# An antibody Fv against a DUF4280 domain-containing protein

The surface this antibody covers is a patch of loops and strands on a DUF4280 domain-containing protein from Flavobacteriaceae, where leucines and valines lie among polar and charged side chains. All structures and binding outcomes here come from computation, and none has been measured.

Target sequence: MEDYIVVESATMQCKYGSVESSFLNSEDHGFKIEDKNPILDSNVNICDFIFCCLHKKACEFETLEKKWLNTANSGTAEGKYITTKSVLLCKQGGVISIVNSGQDCIIEKAGTLKIVGLK

Starting Fv: VH: QVQLVQSGAEVKKPGASVKVSCKASGYTFTDYDLNWMRQAPGQGLEWMGWINIEFGVIKYADKFQGRVTFTLDTSISTAYMELSRLRSDDTAVYYCARPENPGTGFAYWGQGTLVTVSS VL: DVVMTQSPLSLPVTLGQPASISCRSSQSLDSSFIASVLHWYLQKPGQSPQLLIYKTSNRASGVPDRFSGSGSGTDFTLKISRVEAEDVGVYYCMQEQPTTATFGQGTKLEIK

A model of the two together, with the target as the first chain:
């Protein structure tokens, strides 16, 4: 998977979670991709994953570290953007990864599909 | 069957570096984390660090931070541990190991690599 | 850092008798802050370590049922109901958290 900058509409999964998750919030840092805010490495505010198959109980997601790892080299004074290669570590041993960057723009008309992303 | 086969014994002088390889077989290399340990002669086991191979995320034990480097060659299912600025008290057997599942300890160990540091 | 302290460090045992090894952590492993689990390994002379017990009380594959683990909080115990000659070696406890691990000093079990 190529490295795309993650925006506010992105989806993510935990390796052991029962559902995909999304960001609870985003901030306007003055730069938008497809009219959406990019996510900084400090934004760990996400929905939980409902059920944890590793521990066989309800998800008790909390970040092990206060930031995403494997960030882009670019960002703002407030932090680095995250990419489709970024991960978040869970205190319960899960690894959260990006399923969709939120940048996918699929236009279906008369058999035409186009995906546009900023790396 | 799961196997971890390490490179052969090495003799080094103080101040040099050593690079130990750990070649995996019998499973999908990128699906499992690896851990590195060492054991000085007549001494106990010491954890050196961890690598998530799927995402390339690394944690080093504080004692080795700044001297140890983990690298991967996924095309040949091989992990490497490099220890720099060797001292005589780095003389040890070095091990790689992986778990069966996260949080279940290390079920599979390499055969060990003796590194001797002497003047 | 979590420190794991084993006792005894040397354990001579008569064949067929029970043995018990203690492992104490500097911090409770039952804290809800970070998932923390306790494992036991045996290193037989001249061999790599082998996993005996994971998550306090679960026997690893191929481990005889004379081995058992128990404990919680800061105090953990490995028991061997009847020591056999093949049980000689050094026993290690290990505390594991996501991305980190810490070994105890080891307990050398010998037949007297």

Binder residues are labelled VH or VL, and numbering runs sequentially along each chain rather than by an antibody scheme. Each trial mutates the running best, initially the starting Fv, and is compared with it.

## CDR-L3 and CDR-H2

Trial 1 makes VL P98Y in CDR-L3, where the proline rests against target G93. Predicted affinity is essentially unchanged. The tyrosine finds no lasting partner and the Fv sits differently, which makes the proline's own contribution hard to judge.

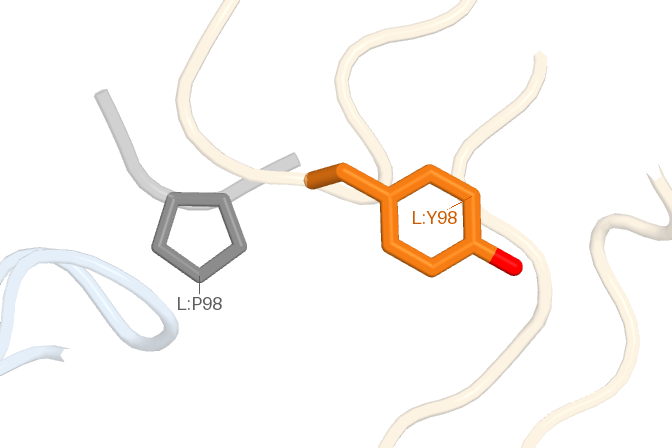
VL P98Y, with the old binder laid onto the new pose; close-ups show old side chains in gray, new ones in orange and any target residues in blue. Throughout, dashed lines are the polar contacts of just the one model drawn; the discussion ignores those that don't recur across predictions.

Trial 2 pairs VH K59Y in CDR-H2 with VL T99R. The lysine forms a salt bridge with target E65, while the threonine grazes target L64 and L89. Predicted affinity decreases sharply, and no reliable pose emerges. Losing the charge pair is a plausible cause, though the bulky arginine may contribute.

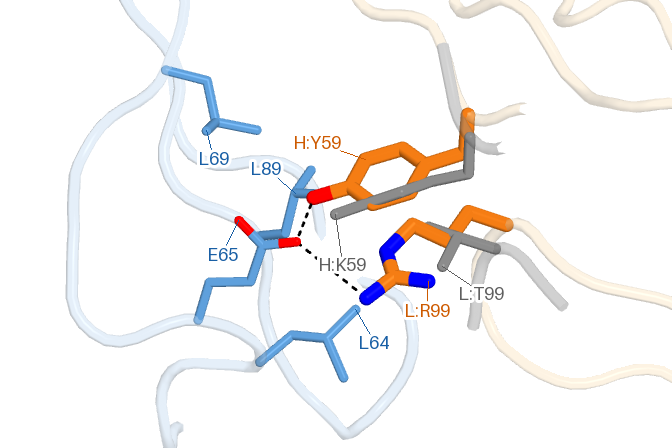
VH K59Y and VL T99R, with target L64, E65, L69 and L89.

Trial 3, VH G56N, replaces a glycine that has no consistent target contact. The variant is predicted to bind more tightly and becomes the running best. The asparagine only brushes target N70, too little to explain the gain.

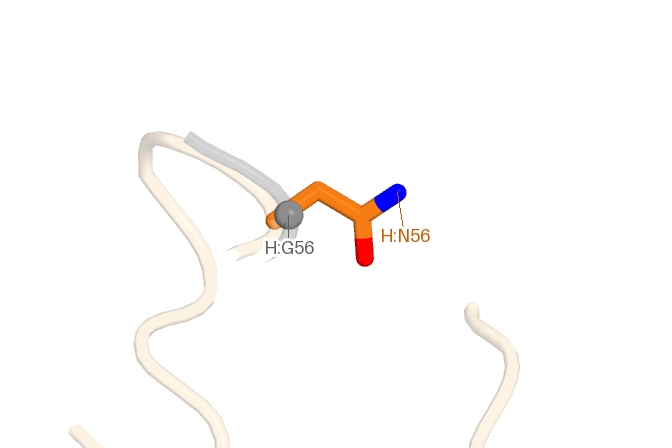
The site of VH G56N.

Trial 4 lengthens that side chain beside target N70 with VH N56Q. The mutation is predicted to be harmless, and the asparagine stays. Glutamine makes the same faint contact, so extra reach seems to offer nothing.

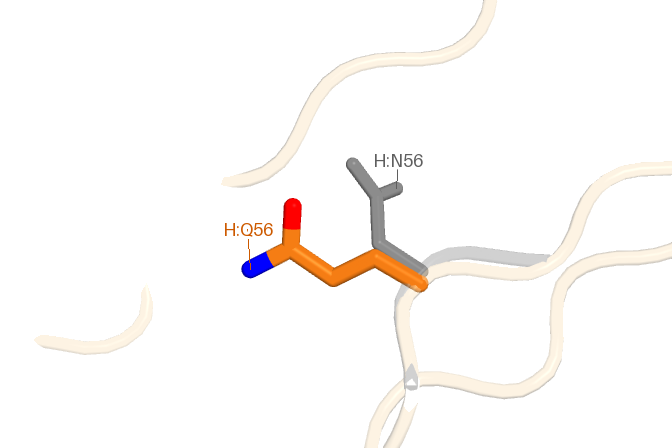
The site of VH N56Q.

Trial 5 combines VH N52F and VH F55Q. The asparagine lightly touches target V95; the phenylalanine lies against target V87, V95 and S97 and has a backbone hydrogen bond with target N70. The pair is predicted to diminish binding greatly, leaving no dependable pose. Glutamine may cover the valines poorly, or the new ring may crowd the interface.

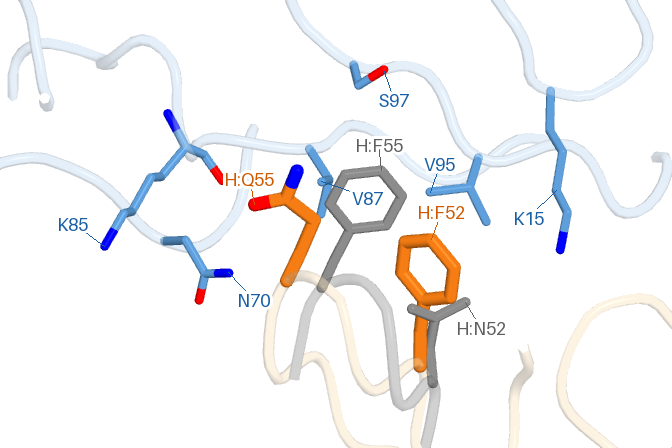
VH N52F and F55Q, with target N70, V87, V95 and S97.

Trial 6 changes the same phenylalanine over the valines, and the proline against target G93, through VH F55K and VL P98Q. This Fv is predicted to bind far more weakly, and its placement is uncertain. A charge on a hydrophobic patch is a likely cost, although neither mutation is tested alone.

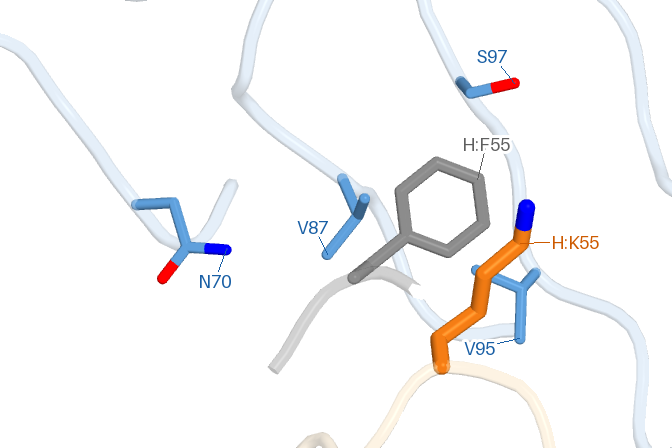
VH F55K, with target N70, V87, V95 and S97.

Trial 7 introduces VH N52V and VH N56V, replacing asparagines that skim target V95 and N70, respectively. Predicted affinity decreases steeply, with no trustworthy pose. Such light contacts do not explain the loss; perhaps branched valines distort the loop.

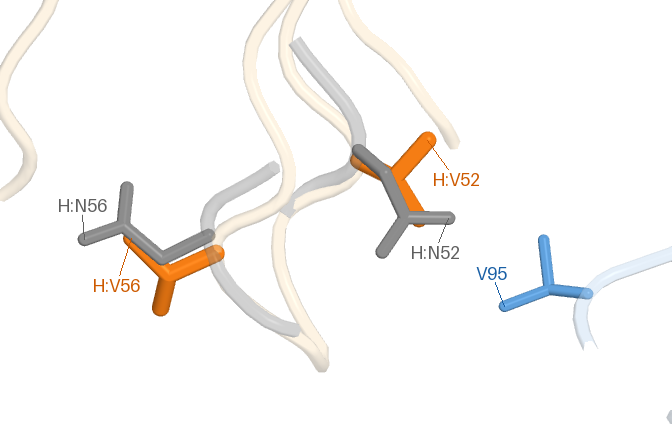
VH N52V and N56V laid onto the earlier design's pose, with target V95.

Trial 8 makes only VH K59T, at the lysine paired with target E65. It is predicted to be very harmful, and the Fv cannot be placed with confidence. Here the position is isolated: short, neutral threonine cannot form the salt bridge, which probably accounts for the loss.

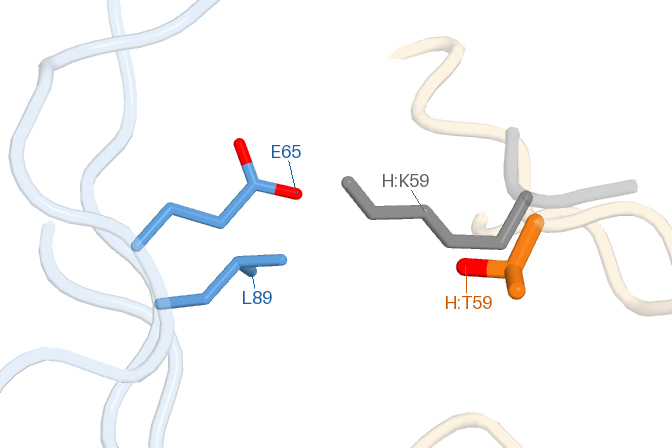
VH K59T, with target E65 and L89.

## CDR-H3 and CDR-L1

Trial 9 brings VH N101E and VH P102K into CDR-H3. In the running best, the asparagine has no regular partner and the proline leans on target L54. Predicted affinity increases greatly, and both mutations are carried forward. The glutamate makes no stable contact, while the lysine lies against target Y16, L54 and G93. Its long hydrocarbon stem may fill this site better, but the two mutations' effects cannot be separated.

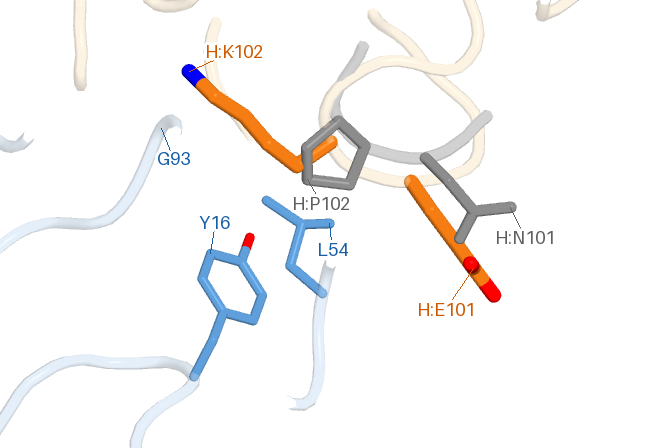
VH N101E and P102K, with target Y16, L54 and G93.

Trial 10 makes VL F33G and VL A35L in CDR-L1. The phenylalanine grazes target K91 and Q92; the alanine sits against target Q92 and shares a backbone-to-backbone hydrogen bond with target K91. The pair is predicted to boost binding and joins the running best. Glycine gains a backbone hydrogen bond to target Q92, while leucine keeps alanine's contacts and reaches target H55. A more pliable backbone and added packing may both help.

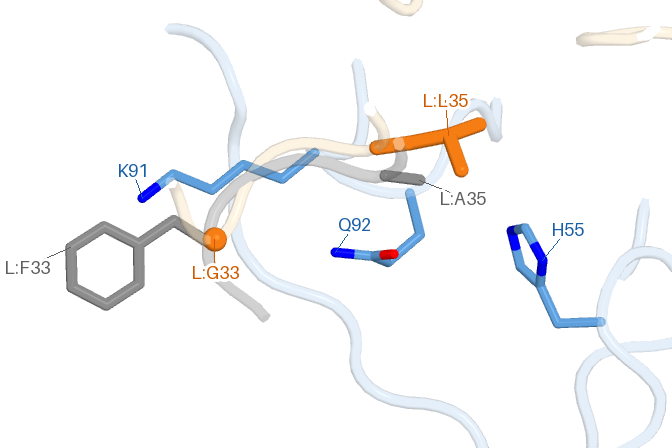
VL F33G and A35L, with target H55, K91 and Q92.

## Around target E65 and K91

Trial 11 returns to the salt bridge with target E65 through VH K59R. Predicted affinity holds steady, so the lysine remains. Arginine preserves the bridge, suggesting that a long, positive side chain is what the tyrosine and threonine variants lack.

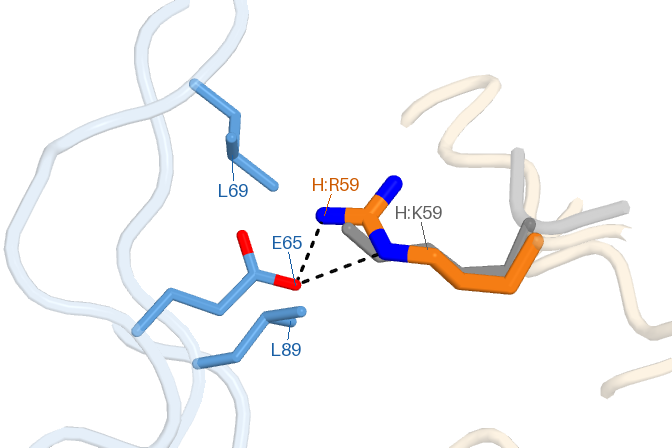
VH K59R, with target E65, L69 and L89.

Trial 12 couples VH N56T, at the edge of target N70, with VL I34E, where isoleucine presses on target L64 and K91. The combination is predicted to be harmless but is not kept. Both new residues retain those contacts, glutamate presumably through its methylene groups. Elsewhere, VL P98 trades target G93 for L64 and K91, and VL L35 loses target H55, so gains and losses may cancel.

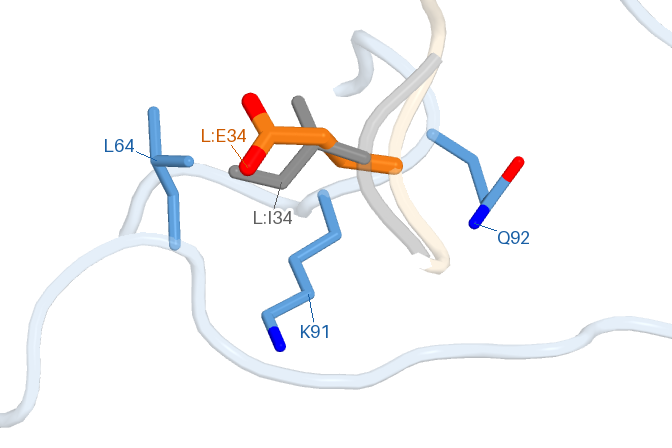
VL I34E, with target L64, K91 and Q92.

Trial 13 makes VL G33F and VL L35P. The glycine hydrogen-bonds to target Q92; the leucine contacts target H55 and Q92 and bonds to the backbone of target K91. The variant is predicted to bind much more weakly. Both new residues pack against target K91, and the phenylalanine gains a backbone hydrogen bond to it, but the earlier interactions disappear and VL I34 loses its contact with that lysine. Proline has no amide hydrogen to donate and restricts the backbone, so it may disrupt the pairing, though the phenylalanine could share the blame.

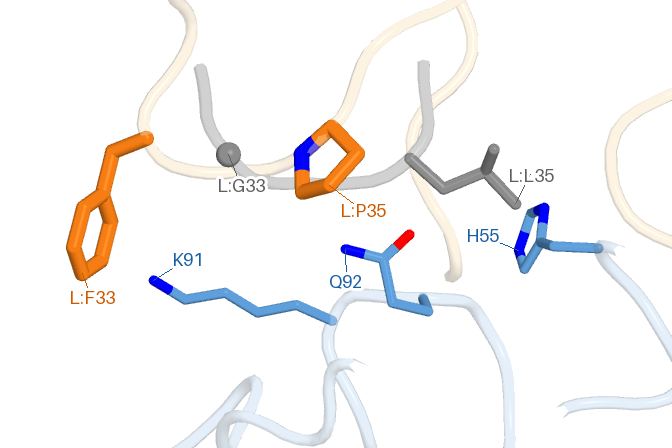
VL G33F and L35P, with target H55, K91 and Q92.

## The VH loops over target L54 and V87

Trial 14 joins VH V57L with VH K102F. The valine brushes target L69, N70 and V87, and the lysine now rests on target L54 and G93. Predicted affinity decreases. Leucine packs more fully against target L69 and V87, and phenylalanine keeps the lysine's partners, so the contacts leave the decline unexplained.

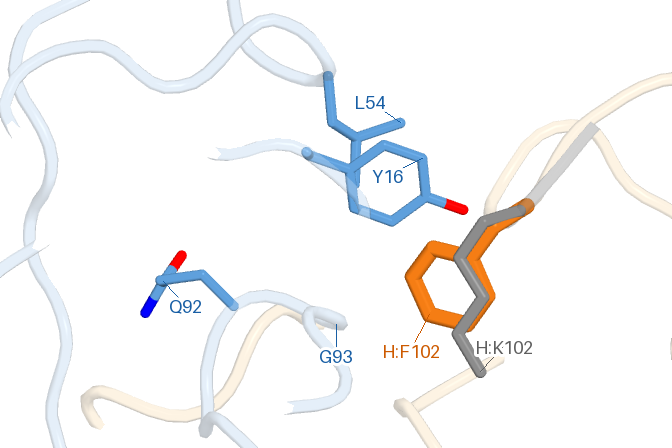
VH K102F, with target Y16, L54, Q92 and G93.

Trial 15 makes VH N52E, beside target V95, and VH F55Y, at the ring covering target V87, V95 and S97. Predicted binding is about the same, and the running best stands. Glutamate still grazes target V95. Tyrosine loses that valine but keeps the other contacts, including the backbone bond with target N70, and adds a hydrogen bond to target S97. Set beside the glutamine and lysine variants, this suggests that the aromatic ring matters.

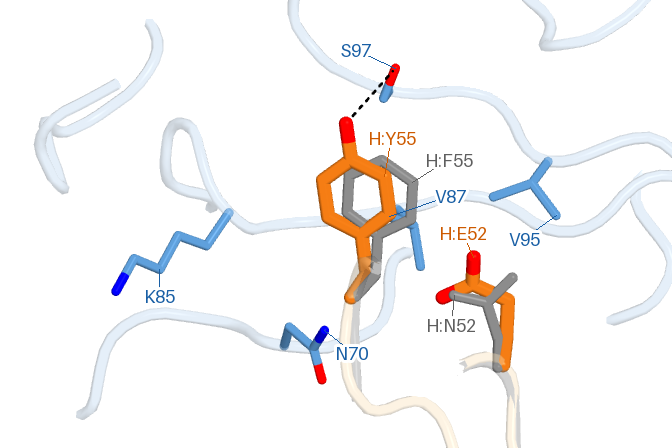
VH N52E and F55Y, with target N70, V87, V95 and S97.

## The whole interface

The overall best is the design from trial 10, carrying VH G56N, N101E and P102K with VL F33G and A35L. It is predicted to bind far more tightly than the start, through a confidently modelled interface that also includes a backbone hydrogen bond between VH D31 and target K15.

Final Fv: VH: QVQLVQSGAEVKKPGASVKVSCKASGYTFTDYDLNWMRQAPGQGLEWMGWINIEFNVIKYADKFQGRVTFTLDTSISTAYMELSRLRSDDTAVYYCARPEEKGTGFAYWGQGTLVTVSS VL: DVVMTQSPLSLPVTLGQPASISCRSSQSLDSSGILSVLHWYLQKPGQSPQLLIYKTSNRASGVPDRFSGSGSGTDFTLKISRVEAEDVGVYYCMQEQPTTATFGQGTKLEIK

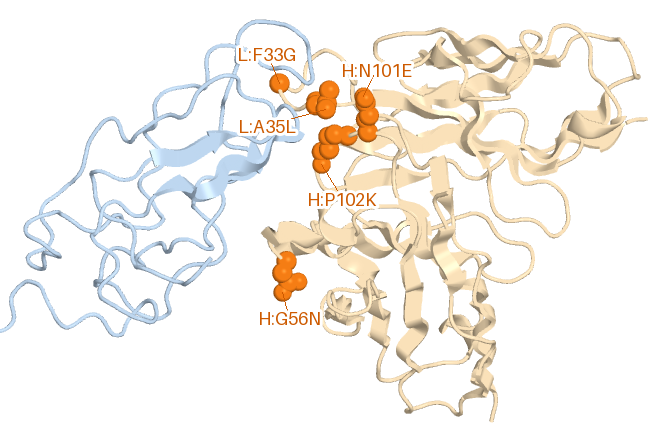
The final complex, with the target in pale blue, the binder in pale orange and side chains that differ from the start as orange spheres.

In CDR-H2, the predictions favor lysine or arginine at VH 59 opposite target E65, and an aromatic ring at VH 55 over target V87 and S97. Asparagine or glutamine is preferred to glycine at VH 56. In CDR-H3, they favor lysine at VH 102 against target L54 and G93, accompanied by glutamate at VH 101. In CDR-L1, they favor glycine at VL 33 with leucine at VL 35, making backbone hydrogen bonds with target Q92 and K91. VL 34 and VL 98 appear more tolerant.

The clearest thing to avoid is losing the positive side chain at VH 59. On the less direct evidence of paired mutations, the predictions also disfavor glutamine or lysine at VH 55, hydrophobic residues at VH 52, proline at VL 35, and leucine at VH 57 together with phenylalanine at VH 102.